Scientist: The target is a bacterial CoA-binding domain-containing protein, and the binder is a nanobody, numbered sequentially along its chain.

Target: MTNMRYLFEPQSIAVIGASYDTAKIGYKVLENIVLSSYLHKVYPINPRGGEILGLQVFKTLEDINEPIDLAFIVIPAKLVFDAVKRCAEKGVKIALIITSGFSEVGNI

Starting binder: QVQLQESGGGLVQPGGSLRLSCAASGSDISIYTVGWYRQAPGKQREPVAISYEDGSTAYAEPVKGRFTISRDNAQNKVYLQMNSLKPEDTAVYYCWLNERGSDKGSWGQGTQVTVSS

Structure prediction before any mutation:
């Protein structure tokens, strides 16, 4: 099983740092995924829980009882290391990091 | 406490058109993000069209150019104009709204759209 499959054909996507605010990157990433005709499970993650774009929001990565192929990490840079560590412990196959200022200027 | 009721579904031939309507009660839709979602048998519910408070809209790729979301804030209604309908558009269509920044949305009960010859 190659990493290209998990990137191009993920069977599940998590969005760590999903946002309720339509102006935030965490919302925009989620919006793009759900409007792209993605056929599989999307798991928005935010400690507040609730709902974003009609999707149940999980408070932590560990609350998701399914395998995660691809995770978007959309949180402040100082929190990214812990999020990557938790993705690894969860068995997430690929993590894509989109931090404020870094991804937008292309210095990943 | 917002309640949503969809109408306008039915059976239509491929290439036909339908207009779905969603009547909202209990709140003023002008302050909400509103949208239409659909769920085909055996599939997950998916977004179709979203209308934001600022007038901007977003559409799912399979419906771009064929479907148009609109609202009538004075009548407290949301519409979905569906043109050039295809068999793969067959689903239950749900009206949805969410207050900006809210962690809870409201759903209608759904209206069936069937596209078949």
């Amino acid at each position: 099983m190659t990493n290209m499959r998990y990137l191009f054909e993920p069977q599940s996507i998590a969005v760590i740092g999903a946002s309720y605010d339509t102006a935030k990157i965490g919302y925009k990433v989620l919006e793009n995924i759900v409007l792209s005709s993605y056929l599989h499970k999307v798991y928005p993650i935010n400690p507040r829980g609730g709902e974003i774009l009609g999707l149940q929001v999980f408070k932590t990565l560990e609350d998701i009882n399914e395998p995660i192929d691809l995770a978007f990490i959309v949180i402040p840079a100082k929190l990214v290391f812990d999020a990557v560590k938790r993705c690894a412990e969860k068995g997430v196959k690929i993590a894509l990091i989109i931090t404020s200022g870094f991804s937008e200027v292309g210095n990943i | 406490q917002v309640q949503l009721q969809e109408s306008g579904g039915g059976l239509v031939q491929p290439g036909g058109s339908l207009r779905l309507s969603c009547a909202a009660s209990g709140s003023d839709i002008s302050i909400y993000t509103v949208g239409w979602y659909r769920q085909a048998p055996g599939k997950q519910r998916e977004p179709v069209a979203i209308s934001y408070e600022d007038g901007s809209t977003a559409y799912a790729e399979p419906v771009k150019g064929r479907f148009t979301i609109s609202r009538d804030n004075a009548q407290n209604k949301v519409y979905l104009q569906m043109n050039s309908l295809k068999p793969e558009d067959t689903a239950v269509y749900y009206c949805w709204l969410n207050e900006r920044g809210s962690d809870k949305g409201s759903w209608g009960q759904g209206t069936q759209v069937t596209v078949s010859s």

Colleague: All structures and binding outcomes here are computed predictions, not measurements.

Scientist: The first trial makes R100I and G101E in the binder's CDR3. Arg100 forms a salt bridge with target Asp21, and the Gly101 backbone hydrogen-bonds to target Arg48. Does the pair reduce affinity?

Colleague: Yes, predicted affinity falls sharply, with no reliable binding arrangement. Isoleucine cannot form the salt bridge, and glutamate may restrict a backbone that needs glycine's flexibility. Either could be responsible.

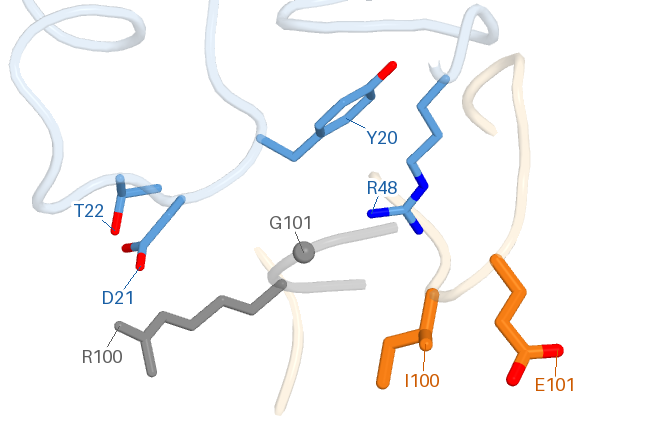
R100I and G101E overlaid on the earlier pose near target Asp21 and Arg48, with old side chains gray, new ones orange and target residues blue. These views use one predicted model apiece and draw its polar contacts as dashes; the text follows the consensus of the predictions, so the two can differ.

Scientist: Next come Y52N, S102P and D103N. In CDR2, Tyr52 rests against target Thr22 and Tyr27 and hydrogen-bonds to Tyr27 and Glu31. In CDR3, Ser102 grazes target Tyr20, Arg48 and Glu51, while Asp103 contacts Tyr20 and Gly50, pairs with Arg48's charge and shares a backbone hydrogen bond with Glu51. Tighter or looser than the reference?

Colleague: Much looser, by prediction, and the binder cannot be placed with confidence. Losing an aromatic ring, stiffening the loop and removing a charge could each contribute.

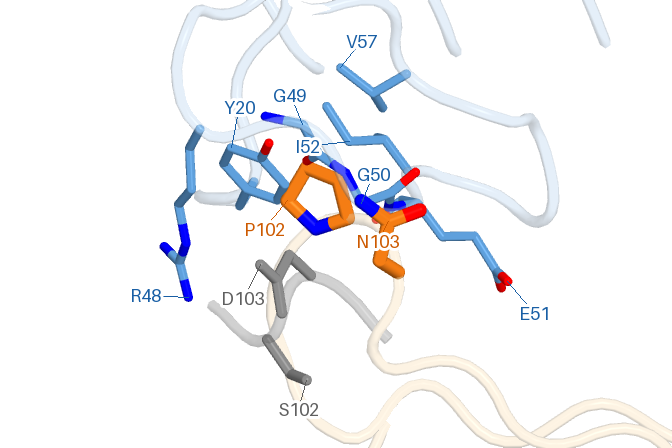
S102P and D103N overlaid on the earlier pose near target Tyr20, Arg48 and Glu51.

Scientist: Now N98H, G101S and G105R, all in CDR3. Asn98 brushes target Glu51, while the Gly101 and Gly105 backbones hydrogen-bond to target Arg48 and Glu51, respectively. Affinity-enhancing, affinity-reducing or neutral?

Colleague: Strongly affinity-reducing in the prediction, with no dependable pose. Arginine might seem to suit Glu51, but replacing glycines may crowd a loop that binds through its backbone.

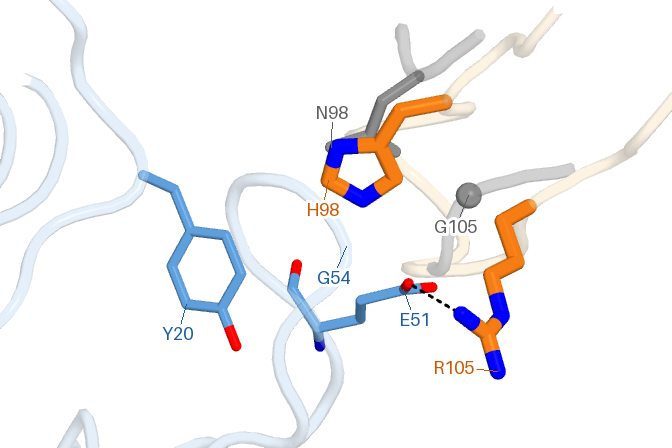
G105R and N98H with target Tyr20, Glu51 and Gly54.

Scientist: R100Y and D103T replace the CDR3 residues that form salt bridges with target Asp21 and Arg48. Good or bad for binding?

Colleague: Very bad, as modelled, and no convincing complex emerges. Both replacements are neutral, so lost charge pairing is a plausible cause, though their effects cannot be separated.

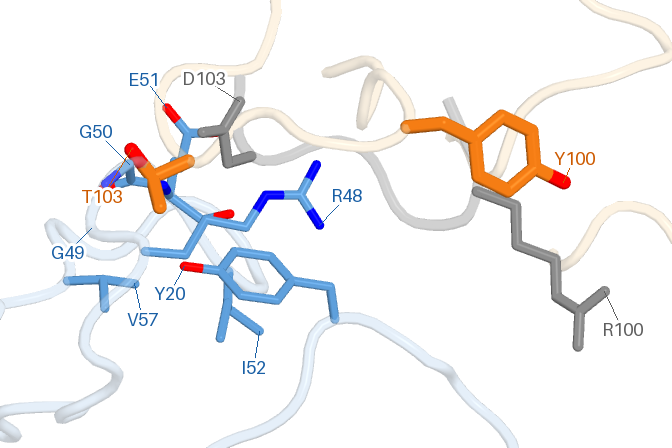
R100Y and D103T overlaid on the earlier pose near target Tyr20, Arg48 and Glu51.

Scientist: Asn98 only skims target Glu51, and Ser102 lightly meets Tyr20, Arg48 and Glu51. Hypothetically, would N98W with S102D make the binder worse or better?

Colleague: Far worse, the prediction says, leaving its placement uncertain. Tryptophan may be too large here, or aspartate may repel Glu51. Light contact need not mean freedom to substitute.

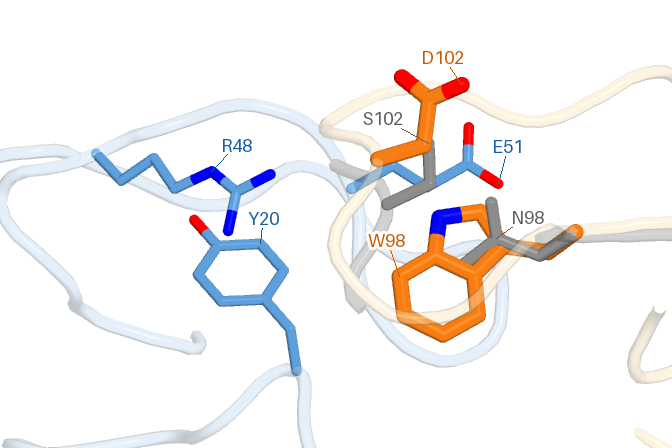
N98W and S102D overlaid on the earlier pose near target Tyr20, Arg48 and Glu51.

Scientist: Ala58 in CDR2 just reaches target Glu31 and Leu35, on a helix. Would A58K tighten or loosen the grip?

Colleague: It is predicted to tighten it, and this becomes the reference. Lys58 lies against Leu35, probably using its long hydrocarbon stem, and its charge may suit nearby Glu31. The gain comes despite lost packing of binder Tyr37, Trp96 and Asp103 against target Gly54, Leu53 and Gly50, respectively.

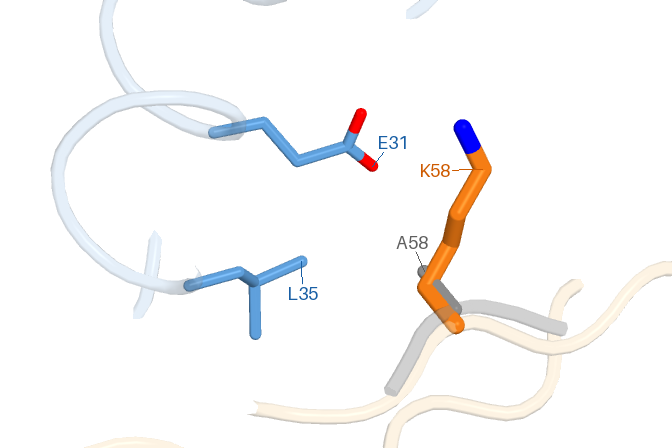
A58K with target Glu31 and Leu35.

Scientist: With Lys58 kept, consider R100N and G101S. Arg100 pairs with target Asp21, and Gly101 bonds through its backbone to target Arg48. Do these substitutions reduce affinity?

Colleague: Yes, predicted affinity decreases. Asn100 merely grazes target Tyr20, Ser101 has no consistent partner, and framework Gln44 loses target Lys41. The missing CDR3 polar contacts likely explain the decline.

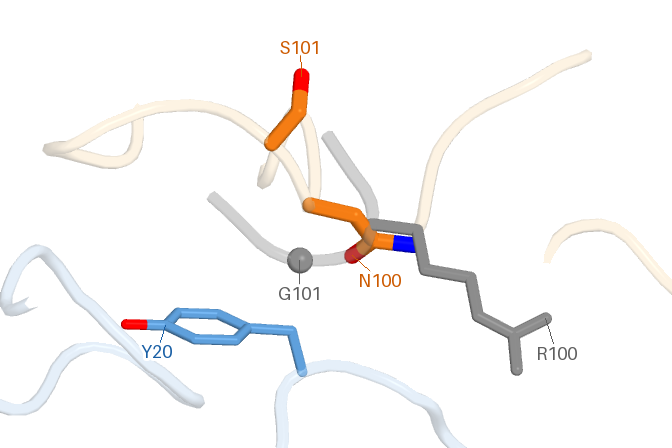
R100N and G101S near target Tyr20, with the old binder overlaid on the new pose.

Scientist: Next are Y52F and W96R. Tyr52 sits against target Thr22 and Tyr27 and hydrogen-bonds to Tyr27 and Glu31. Trp96 in CDR3 hydrogen-bonds to target Glu51. Is this variant tighter or looser than the reference?

Colleague: Far looser in the prediction, without a trustworthy pose. Phenylalanine keeps the ring but lacks the hydrogen-bonding hydroxyl, which may matter. Arginine could also be the problem, bringing charge near target Leu53.

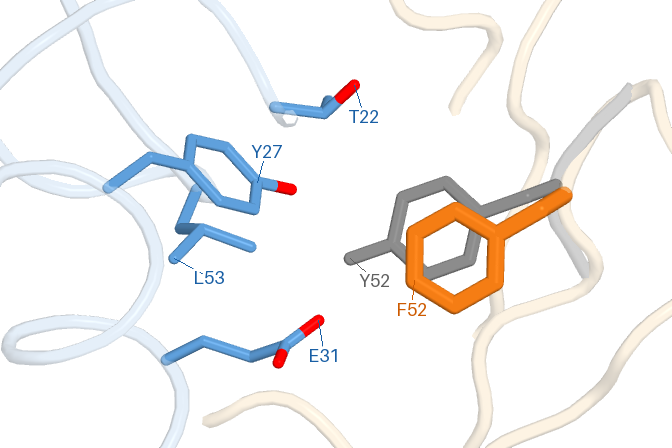
Y52F overlaid on the earlier pose near target Thr22, Tyr27 and Glu31.

Scientist: Gly105 now touches target Glu51 only lightly. How would you classify G105K alone: enhancing, reducing or neutral?

Colleague: Strongly affinity-reducing, as computed, with no well-defined complex. This substitution is enough by itself. As with the earlier arginine, a long, positive side chain probably fits poorly here, despite the neighboring acid.

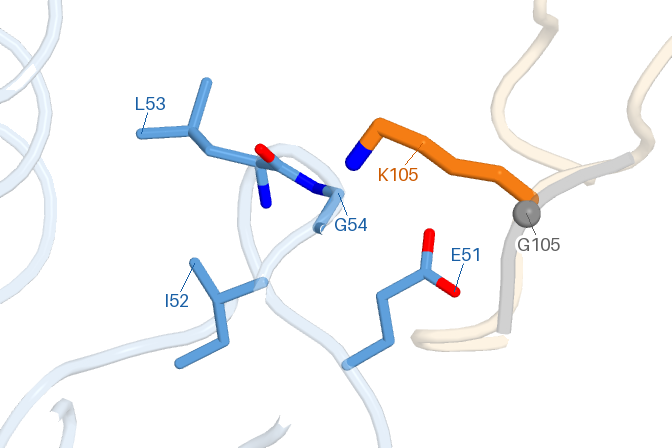
G105K overlaid on the earlier pose near target Glu51, Leu53 and Gly54.

Scientist: Then T33I with G105A. Thr33 in CDR1 has no stable target contact, and Gly105 brushes target Glu51. Good or bad for binding?

Colleague: Good, by prediction, and both enter the reference. Ile33 just reaches target Thr22, and Ala105 still brushes Glu51. Such faint contacts don't explain the gain, but position 105 apparently has room for a methyl group.

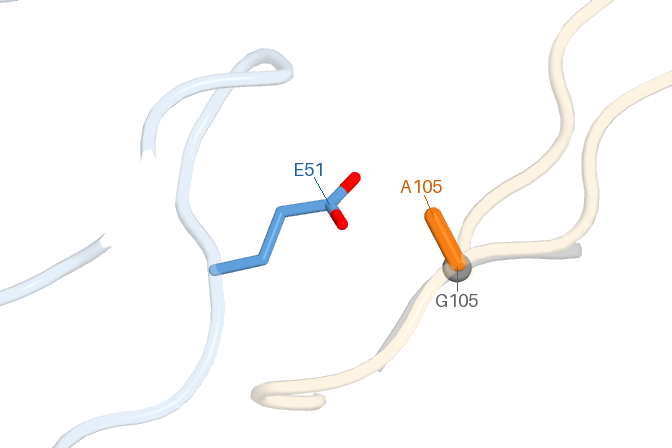
G105A with target Glu51.

Scientist: Now K58A and D103P. In this reference, Lys58 meets target Leu35 and forms a salt bridge with Glu31. Asp103 contacts target Tyr20 and shares a backbone hydrogen bond with Glu51. Would the binder be worse or better?

Colleague: Much worse, as modelled. Ala58 only skims Glu31 and Leu35. Pro103 keeps the backbone bond and lies against Tyr20 and Arg48. Undoing the helpful lysine probably costs something, and proline's rigidity and lack of charge may add to it.

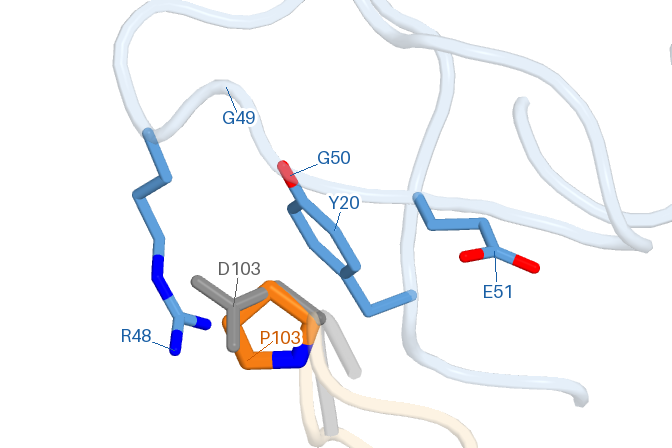
D103P with target Tyr20, Arg48 and Glu51.

Scientist: At this stage, Trp96 only grazes target Glu51, Leu53 and Gly54, and Arg100 grazes target Thr22. Would W96K with R100S tighten or loosen the grip?

Colleague: It is expected to loosen it greatly, and no credible pose appears. Those slight contacts explain little. Positive charge may be unwelcome at 96, or serine may be too short to reach the target from 100.

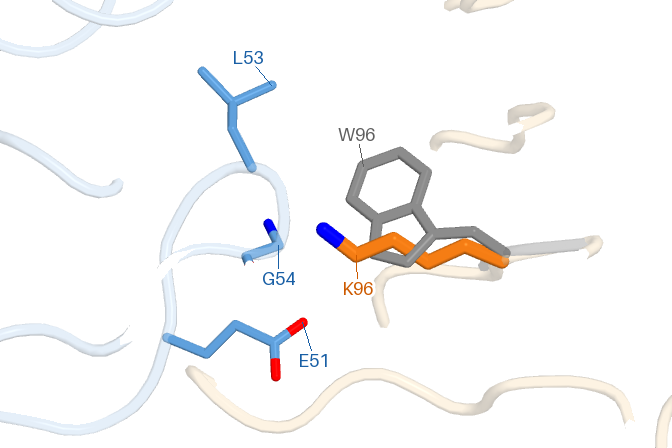
W96K overlaid on the earlier pose near target Glu51, Leu53 and Gly54.

Scientist: Next, Y59I and R100H. Tyr59 in CDR2 makes slight contact with target Leu35, as Arg100 does with target Thr22. Does this reduce affinity?

Colleague: No, predicted affinity increases, so both are carried forward. Ile59 remains marginal, while His100 rests against Thr22 and hydrogen-bonds to it and Asp21. Binder Ala60 and Glu61 gain contact with target Leu35 and Ser36. Lys58 trades its Glu31 salt bridge for packing, and binder Pro62 leaves target Ser37. Histidine's polar ring plausibly suits its partners, but Ile59 may contribute too.

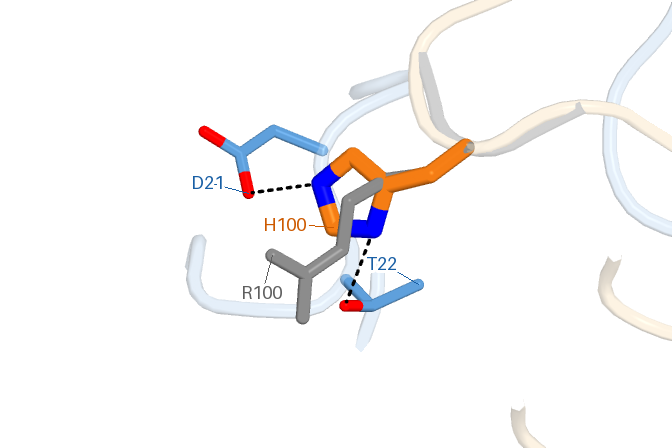
R100H with target Asp21 and Thr22.

Scientist: Asp103 currently touches target Tyr20 and Arg48, with a salt bridge to Arg48 and a backbone bond to Glu51. Is D103Y tighter or looser than the reference?

Colleague: Much looser, according to the prediction. Tyr103 keeps the backbone bond and contacts Tyr20 and Gly50, but the salt bridge disappears. Gly101 also loses its backbone bonds to target Tyr20 and Arg48, although Pro62 regains Ser37. This lone substitution suggests that the small, acidic aspartate helps seat the surrounding loop.

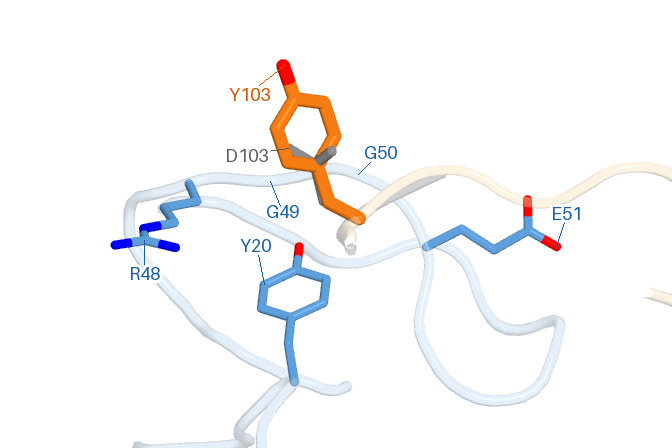
D103Y with target Tyr20, Arg48 and Gly50.

Scientist: Take I33V with H100L. Ile33 skims target Thr22 and Tyr27, while His100 lies against Thr22 and hydrogen-bonds to it and Asp21. Enhancing, reducing or neutral?

Colleague: Strongly affinity-reducing, as predicted. Val33 makes no lasting contact. Leu100 still meets Thr22 but its side chain cannot hydrogen-bond, and Gly101 loses its backbone bond to Tyr20. This patch likely wants a polar partner, though shortening residue 33 may also matter.

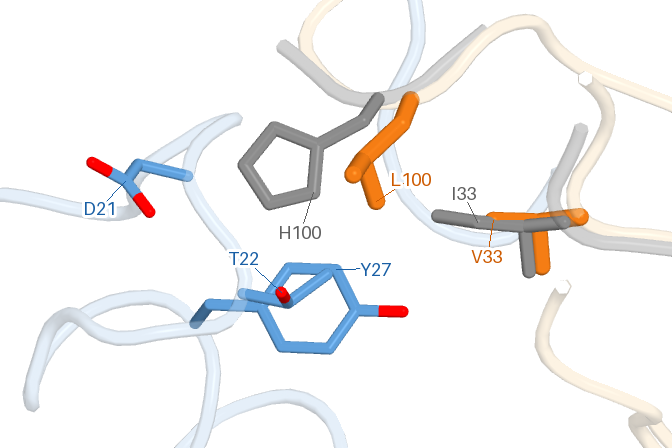
H100L and I33V with target Asp21, Thr22 and Tyr27.

Scientist: Now D28T, W96S and H100R. Asp28 in CDR1 has no regular target contact, Trp96 brushes target Glu51, Leu53 and Gly54, and His100 hydrogen-bonds to target Asp21 and Thr22. Good or bad for binding?

Colleague: Good, in the prediction, and all three are kept. Arg100 forms a salt bridge with Asp21 and a hydrogen bond with Thr22, while Thr28 and Ser96 have no steady partners. In the framework, Gln44 gains contact with target Leu55, and Gln44 and Arg45 hydrogen-bond to the backbones of target Val42 and Gly54, respectively. Tyr37 loses its bond to Leu53's backbone. Removing tryptophan's bulk may let the framework settle differently, but no substitution can be credited alone.

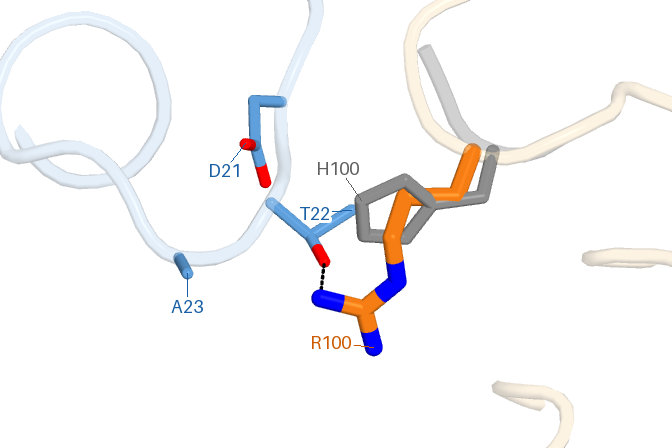
H100R with target Asp21, Thr22 and Ala23.

Scientist: Which design is best overall?

Colleague: That last one, which has a confidently modelled interface and is predicted to bind far better than the start. It carries D28T, T33I, A58K, Y59I, W96S and G105A, with arginine restored at 100.

Final binder: QVQLQESGGGLVQPGGSLRLSCAASGSTISIYIVGWYRQAPGKQREPVAISYEDGSTKIAEPVKGRFTISRDNAQNKVYLQMNSLKPEDTAVYYCSLNERGSDKASWGQGTQVTVSS

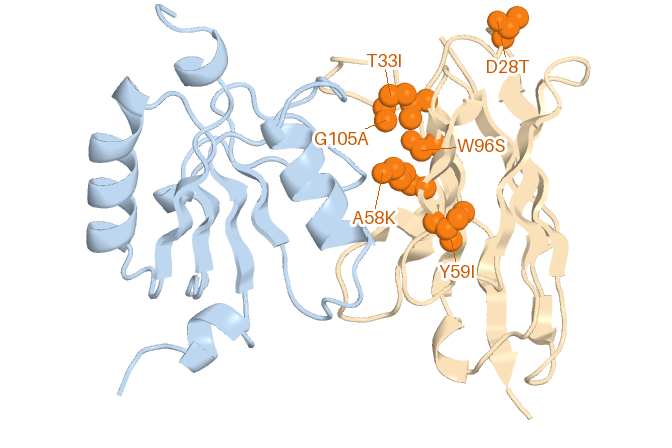
The final complex, with the target pale blue, the binder pale orange and side chains that differ from the start as orange spheres.

Scientist: What does this target want from a binder?

Colleague: The predictions favor a CDR3 that matches the charges on the target's loops. Position 100 suits a hydrogen-bond donor that reaches target Asp21 and Thr22, such as arginine or histidine. Position 103 suits aspartate, opposite target Arg48. Gly101 and a small residue at 105 allow backbone bonds to target Tyr20, Arg48 and Glu51.

Along the target's helix, they favor binder Tyr52 against Tyr27 and Glu31, and Lys58 spanning Glu31 and Leu35. The framework carries contacts too: Pro47, Ala60 and Glu61 gather around target Leu35, while Tyr37, Arg45 and Trp107 meet target Gly54, and Gln44 meets Lys41, Val42 and Leu55.

The clearest things to avoid are lysine at 105 and tyrosine at 103, each predicted to be very damaging alone. Hydrophobic residues at 100, positive charges at 96 and replacements for Tyr52 or Gly101 also look unfavorable, though that evidence comes only from combined substitutions.